Substitutions in an antibody Fv against an actinomycete transcriptional regulator

The binder covered a surface of helices and neighbouring strands, where exposed arginines lay among hydrophobic side chains. The target was a predicted transcriptional regulator from Actinomycetes, possibly a single domain of it. All structures here were computed, and the verdicts came from predicted interface scores, not measured affinities.

Target sequence: MGAVLSGRIDRTHAPTRAKRDSMNSTTRSTTPGGPRANLGGVKGLGELERSIMDILWAQSAPVTAREVGRLIAGRDLAPTTVMTVLDRLTRKGFLVRTRDGRAWRYQSTESRDTYVAELMLKALGMTGDRDAALTRFAQAVSGSEAEILRKALTELEEE

Starting Fv: VH: EVKLEESGGGLVQPGGSMKLSCVASGFNFGLYGMNWVRQSPEKGLDWVAEIEHKLSNYVTHYAESVKGRFTISRDDSKNSVYLQMNNLRPEDTGIYYCTPMHEVFEYWGQGTLVTVSA VL: DVVMTQTPLSLPVSLGDQASISCRSSQSLLGDYGSNSLHWFLQKPGQSPKLLIYKASNRYSGVPERFSGSGSGTDFTLKISRVEAEDLGVYFCSQSLTNVQTFGGGTKLEIK

Modelled complex:
């Protein structure tokens, strides 16, 4: 326990190298597994770990282990189980903890959106043909999703 | 494979100043509060100072005995924590350890000796 | 500050004896979810402290089964069922319930 994304999107991607400061560790810390690539649980998050992360991602402020235990829907988990999972998530780098009086409070290190983006990149790394996978993804997104992606890519190319 | 290396200790006269350094590896340094704990034959182990991680805005805490004289700081880009010690007293003599806080002081460096003597 | 009182200060033993070290705190160490924030360390000569027992009763990785911790609230005990030569050194209890973390004065385990 250690205390404490429309049809005109250029699929060859404009080569802007500098805009990755906000994507820390997504390209370094994760790789899709070989025959066991399962997008539903791949990033080291089991079912209970993901349930707890969903709770933490929904909070506007750091929360205690007791508060997490109260928020787990449909389950009456032992306190030691909750604390063990929180400790494991902290050691894995998903959470930090801070002392507030006599309690430890937990918060996520990254947003849910960052975690989801990492999963998307990991899925892309499963293929031997990234161009084909990206093309199929671009064909499958909605018009509104394509516009969002187009805007995001355009902003990466501007200084 | 956690490694903590303290340095900067030595002999200093009362009223003098000294800066300790600690370089850490083998864990995600930026996510942990970092601490200095000292040990002397007369007083045993006593906690000195803590600096919290970035997400808690690097808040600092000090033992009453060192408030106003010691300043803890960190540089996450260098995986380093520092302790600036001013107006040193003979009572500050001891081995100084840096350690991350993980509900308990799980990992300790080898320590660096500070001797405050006339 | 939470005052941690260890007894005895010195504990001479013969190899193979059982050893028992007491730690008392000036206030309850029961924290969030009822966990006791009381820990035990061993410091061998020339070395830094090493964690033995955390949260009163949990053996840290690699710690032999002859070490056990017990107690709750304000009274805690570390036991060594059969002392071996490698167990000699100074034992410390500590509390991590509060921001100002405090340590017992130590118990020197030595051969008689």
């Amino acid at each position: 326990m250690g205390a404490v994304l429309s049809g005109r999107i250029d699929r060859t991607h404009a080569p802007t190298r500098a805009k990755r400061d906000s994507m820390n560790s997504t390209t370094r810390s994760t790789t899709p597994g070989g025959p066991r690539a399962n997008l539903g649980g791949v990033k080291g998050l089991g079912e209970l770990e993901r349930s707890i992360m969903d709770i933490l991602w929904a909070q506007s402020a750091p929360v205690t282990a007791r508060e997490v235990g109260r928020l787990i829907a449909g389950r009456d988990l032992a306190p030691t189980t909750v604390m063990t999972v929180l400790d494991r998530l902290t050691r894995k780098g998903f959470l930090v903890r801070t002392r507030d009086g006599r309690a430890w409070r937990y918060q996520s290190t990254e947003s849910r959106d960052t975690y989801v983006a990492e999963l998307m990149l990991k899925a892309l790394g499963m293929t031997g043909d990234r161009d084909a996978a990206l093309t199929r993804f671009a064909q499958a997104v909605s018009g509104s999703e394509a516009e969002i992606l187009r805007k995001a890519l355009t902003e990466l190319e501007e200084e | 494979e956690v490694k903590l290396e303290e340095s900067g200790g030595g002999l200093v006269q009362p009223g003098g100043s000294m800066k300790l350094s600690c370089v850490a590896s083998g864990f995600n340094f930026g996510l942990y509060g970092m601490n200095w704990v000292r040990q002397s034959p007369e007083k045993g182990l006593d906690w000195v100072a803590e600096i919290e991680h970035k997400l808690s805005n690097y808040v600092t805490h000090y033992a009453e005995s060192v408030k106003g004289r010691f300043t803890i700081s960190r540089d996450d880009s260098k995986n380093s924590v520092y302790l600036q010690m001013n107006n040193l007293r003979p009572e500050d003599t001891g081995i100084y350890y840096c350690t991350p806080m993980h509900e308990v002081f799980e990992y300790w460096g080898q320590g660096t000796l500070v001797t405050v003597s006339a | 500050d939470v005052v941690m009182t260890q007894t005895p200060l010195s504990l001479p033993v013969s190899l193979g004896d059982q050893a028992s070290i007491s730690c008392r705190s000036s206030q309850s160490l029961l924290g969030d979810y009822g966990s006791n924030s009381l820990h035990w360390f061993l410091q061998k000569p020339g070395q830094s402290p090493k964690l033995l027992i955390y949260k009163a009763s949990n053996r840290y990785s690699g710690v032999p089964e002859r070490f056990s911790g017990s107690g709750s609230g304000t009274d805690f005990t570390l036991k060594i069922s059969r002392v071996e030569a490698e167990d000699l050194g100074v034992y410390f209890c500590s509390q991590s319930l509060t921001n100002v973390q405090t340590f017992g004065g130590g118990t020197k385990l030595e051969i008689k």

Heavy- and light-chain residues carry the prefixes H: and L:, numbered sequentially along each chain; target residues have no prefix. Each trial was made on, and compared with, the best design so far, called the working design.

Trial 1. H:E52K/L:Y33F changed a CDR-H2 glutamate that grazed T98 and a CDR-L1 tyrosine that lay against A65, R66, P79, V82 and M83. The variant ranked far worse and was dropped. No reliable pose emerged. A lysine may have been unwelcome near so many arginines, or the tyrosine hydroxyl may have mattered.

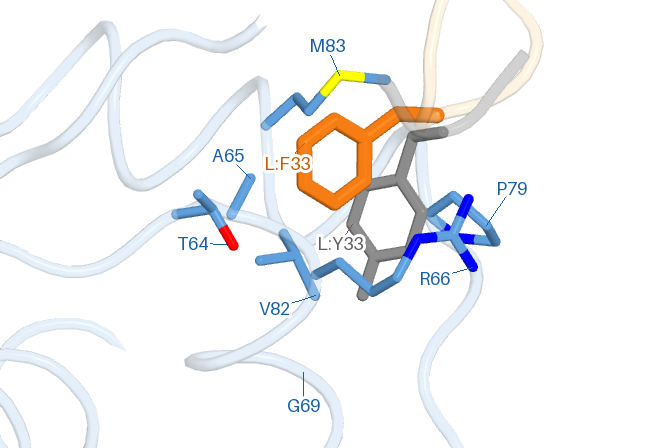
L:Y33F near A65, R66, P79, V82 and M83, with the old side chain gray, the new one orange and target residues blue. Here and below, any dashes link polar atoms that lie close in one sampled model; the text goes by what most predictions agree on, which may be fewer bonds.

Trial 2. In H:H102S/L:K55L, the CDR-H3 histidine had rested on M1, V4 and T90, while the CDR-L2 lysine had no stable contact. The pair was predicted to weaken binding and was not kept. The complex could not be modelled confidently; serine was perhaps too small to replace the histidine's packing.

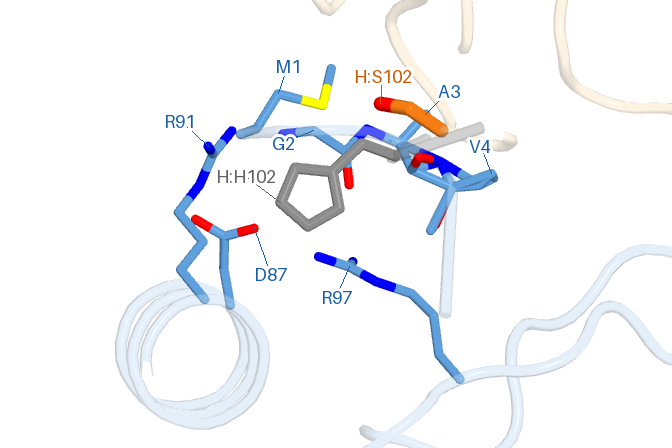
H:H102S near M1, V4 and R97.

Trial 3. H:E52Y/H:E103L/L:T98W replaced two residues with only glancing contacts, to T98 and R99 respectively, along with H:E103 in CDR-H3. That glutamate formed a salt bridge with R97 and packed against M1, R97 and W104, though it sat near the like-charged D87. The result was far inferior by the score, leaving the starting design in place. It had no dependable pose. Losing the salt bridge was a plausible cause, as was crowding by the new aromatics.

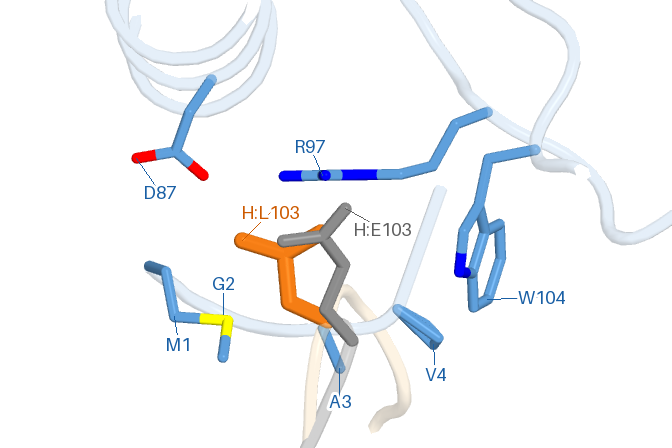
H:E103L beside D87, R97 and W104.

Trial 4. H:V104L/L:H39N/L:Y54F altered a CDR-H3 valine and a framework tyrosine, both touching M1, and a CDR-L1 histidine with no lasting contact. The ranking was essentially unchanged, and the substitutions were not adopted. In a different pose, L:F54 leaned on R66, H:L104 brushed it and L:N39 remained uninvolved. One modest set of contacts had apparently been traded for another.

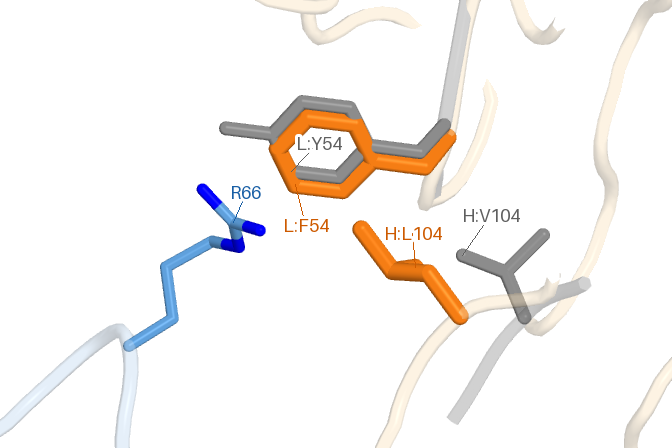
L:Y54F and H:V104L with R66.

Trial 5. H:H102N/H:V104Y/L:S37Y changed the histidine on M1, V4 and T90, the valine on M1, and a CDR-L1 serine that made no steady contact. This variant was expected to be a stronger binder and became the working design. The Fv took a different pose, in which H:N102 packed on R97 and hydrogen-bonded to it through both backbone and side chain. H:Y104 hydrogen-bonded to R91, and L:Y37 packed against W104. Polar partners for the arginines and a ring against the tryptophan probably suited this face, although no single substitution could be credited.

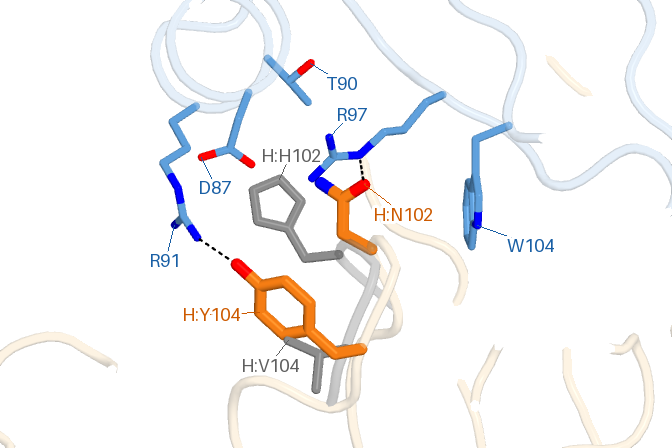
H:H102N and H:V104Y among R91, R97 and W104.

Trial 6. H:F27H/H:N28T involved neighbouring CDR-H1 residues, neither in regular contact with the target. It ranked worse and was discarded. H:H27 still made no contact and H:T28 only grazed T80, but the pose shifted. H:L55 left T109 and H:Y104 lost its bond to R91, which seemingly outweighed any relief from H:E103 moving away from D87. Phenylalanine at this position often supports the loop's shape, so the effect may have been indirect.

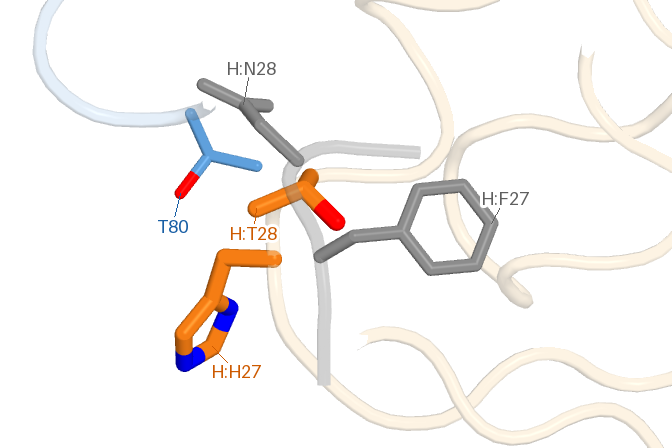
H:F27H and H:N28T with T80.

Trial 7. H:F27H/H:L55Y/H:M101D combined the same phenylalanine substitution with changes to a CDR-H2 leucine on V96 and T109 and a CDR-H3 methionine on W104. The variant was predicted to bind worse, so the working design stood. The pose changed: H:D101 formed salt bridges with R99 and R102, H:Y55 lay on D87, and H:H27 skimmed T80. The new charge pairs apparently did not repay the lost hydrophobic packing.

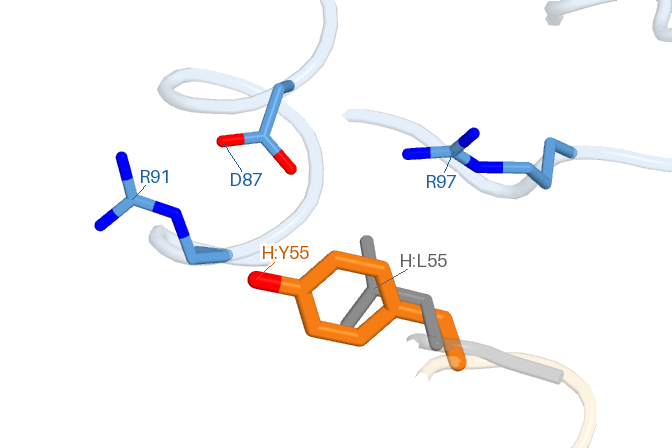
H:L55Y near D87, R91 and R97.

Trial 8. L:L30F/L:S96T changed a CDR-L1 leucine that just reached R102 and a CDR-L3 serine whose backbone hydrogen-bonded to R99. The score was about level, and neither was carried forward. L:T96 kept that bond, and the backbone of L:F30 bonded to R102. As the pose shifted, L:D32 exchanged a backbone bond to R66 for a salt bridge with it and gained packing on A103. These adjustments seemed to add little overall.

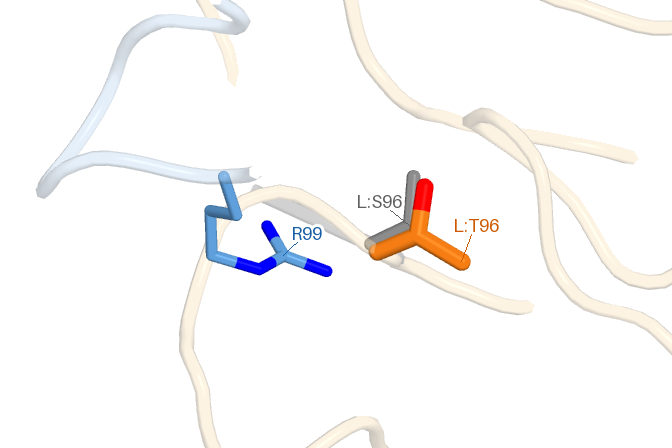
L:S96T beside R99.

Trial 9. H:V59I/L:S96F enlarged a CDR-H2 valine outside the interface and the serine bonded to R99. The pair was inferior by the score and was set aside. In a different pose, L:F96 packed on R102 and bonded to it backbone to backbone, while H:I59 made no stable contact. The ring may have been too bulky for the arrangement at R99 that serine and threonine both allowed.

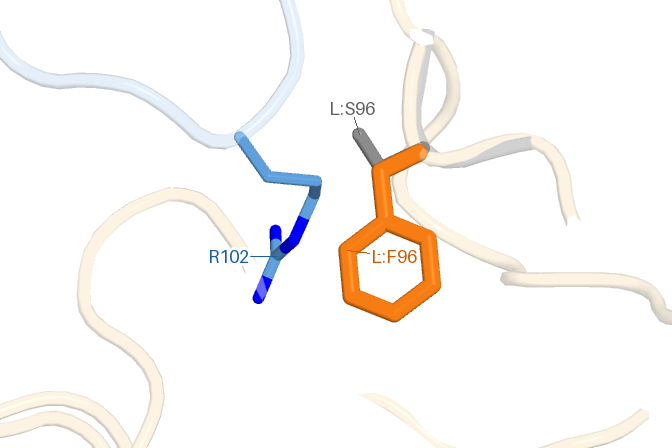
L:S96F beside R102.

Trial 10. H:F27H/L:L30H/L:S96G replaced the non-contacting phenylalanine, the leucine at the edge of R102 and the serine at R99. The combination was expected to be a much weaker binder and went no further. No trustworthy pose was found. Glycine could have loosened CDR-L3, but either histidine might also have been responsible.

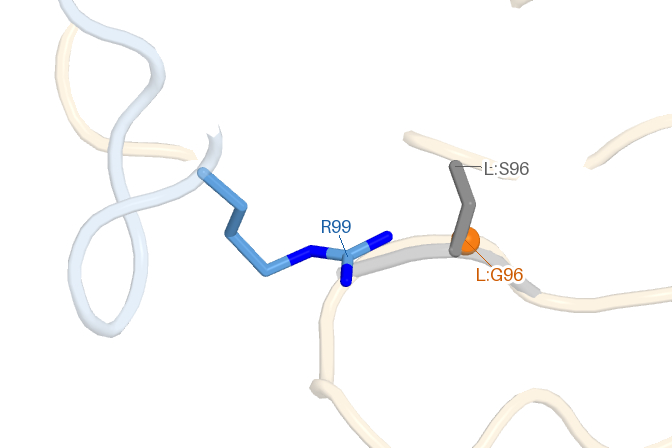
L:S96G near R99.

Trial 11. H:L55F/H:N102S changed the leucine on V96 and T109 and the asparagine bonded to R97. It ranked far worse, and the working design was retained. As with the earlier serine at H:102, there was no confident pose. That recurrence suggested serine was too short here, though it was never tested alone.

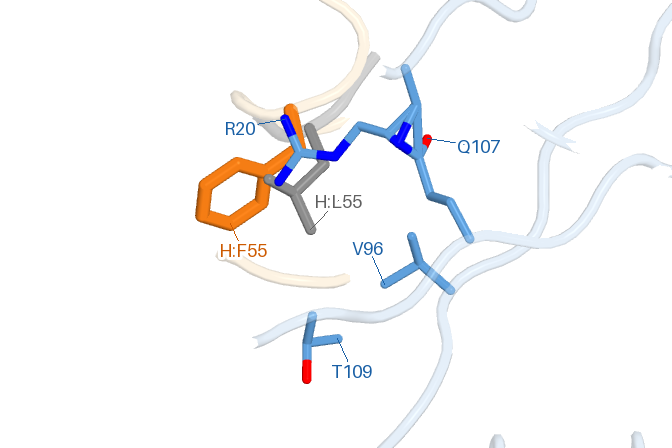
H:L55F near V96, Q107 and T109.

Trial 12. H:L55Y/L:N99H again changed the leucine on V96 and T109, this time with a CDR-L3 asparagine that lightly touched R99 and G101. The pair was predicted to strengthen binding, and both substitutions joined the working design. H:Y55 kept the leucine's partners, L:H99 packed on R99, and a shift in pose let the backbone of L:L30 bond to R102. The rings plausibly offered broader packing surfaces. Since H:L55Y also appeared in trial 7, the setback there may have come from its companions.

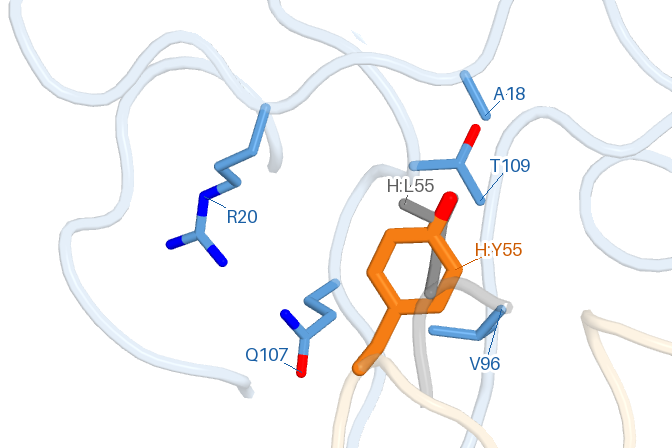
H:L55Y near V96, Q107 and T109.

Trial 13. H:F27H/H:M101D/L:V100E changed the methionine on W104 and two residues without steady contacts, the CDR-H1 phenylalanine and a CDR-L3 valine. Far inferior by the score, the variant was dropped. In another pose, H:D101 paired with R102, L:E100 barely reached that arginine, and H:H27 grazed T80. Again a salt bridge seemed a poor exchange for packing on W104, although H:F27H clouded both tests of the aspartate.

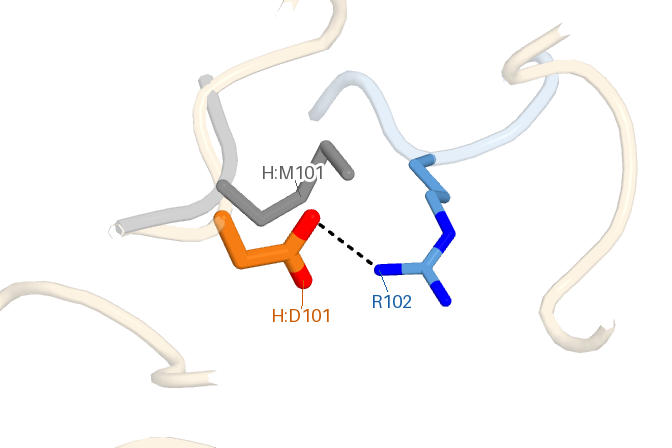
H:M101D beside R102.

Trial 14. H:S56T/L:Y33I/L:Y60R replaced a CDR-H2 serine hydrogen-bonded to T98, the tyrosine spanning A65, R66, P79, V82 and M83, and a CDR-L2 tyrosine that brushed I9. The variant was predicted to bind far worse and was not kept. The pose shifted, and H:T56 touched T98 without the hydrogen bond. L:I33 retained A65, P79 and M83 but lost R66 and V82, while L:R60 found no partner. Thinner coverage of the helical patch and the missing bond probably both contributed.

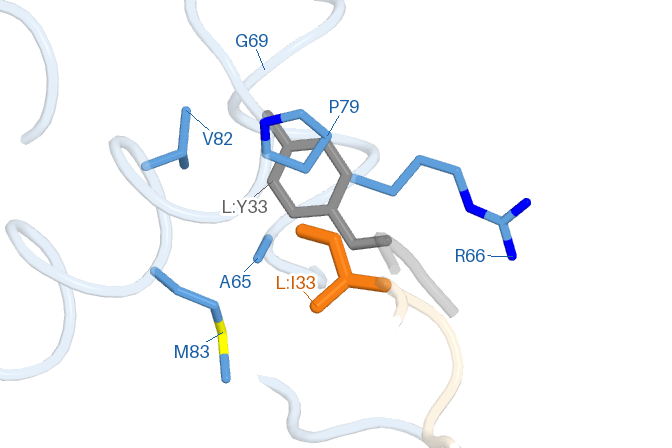
L:Y33I among A65, R66, P79, V82 and M83.

The best design was that of trial 12, carrying H:L55Y/H:H102N/H:V104Y/L:S37Y/L:N99H. It ranked far better than the start, with a moderately confident predicted interface.

Final Fv: VH: EVKLEESGGGLVQPGGSMKLSCVASGFNFGLYGMNWVRQSPEKGLDWVAEIEHKYSNYVTHYAESVKGRFTISRDDSKNSVYLQMNNLRPEDTGIYYCTPMNEYFEYWGQGTLVTVSA VL: DVVMTQTPLSLPVSLGDQASISCRSSQSLLGDYGSNYLHWFLQKPGQSPKLLIYKASNRYSGVPERFSGSGSGTDFTLKISRVEAEDLGVYFCSQSLTHVQTFGGGTKLEIK

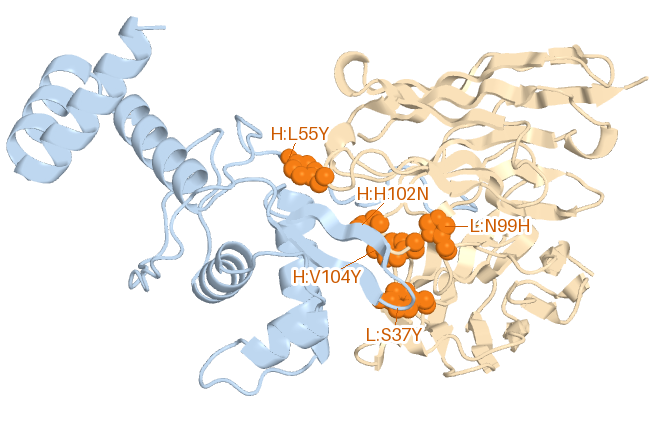
The final complex, with the target pale blue, the binder pale orange and side chains that differ from the start as orange spheres.

The predictions favored broad packing on the target's hydrophobic patches: tyrosine at L:33 over the helices, H:M101 and L:Y37 against W104, and H:L31 and H:Y55 on V96 and T109. Around these they favored polar partners, with H:N102 and H:E103 at R97, H:Y104 and H:E106 at R91, L:D32 at R66, and H:H53 and H:S56 at T98. R99 and R102 were held largely by light-chain backbone bonds, with serine or threonine tolerated at L:96 and histidine at L:99 packing on R99.

They disfavored variants that replaced H:E52, H:E103 or L:Y33, or placed serine at H:102, aspartate at H:101, or phenylalanine or glycine at L:96. Every variant containing H:F27H also ranked worse, although the phenylalanine had no steady target contact. All substitutions were tested in combination, so these preferences remained inferences. Even on this arginine-rich face, the predictions did not favor adding acidic residues at the expense of existing packing.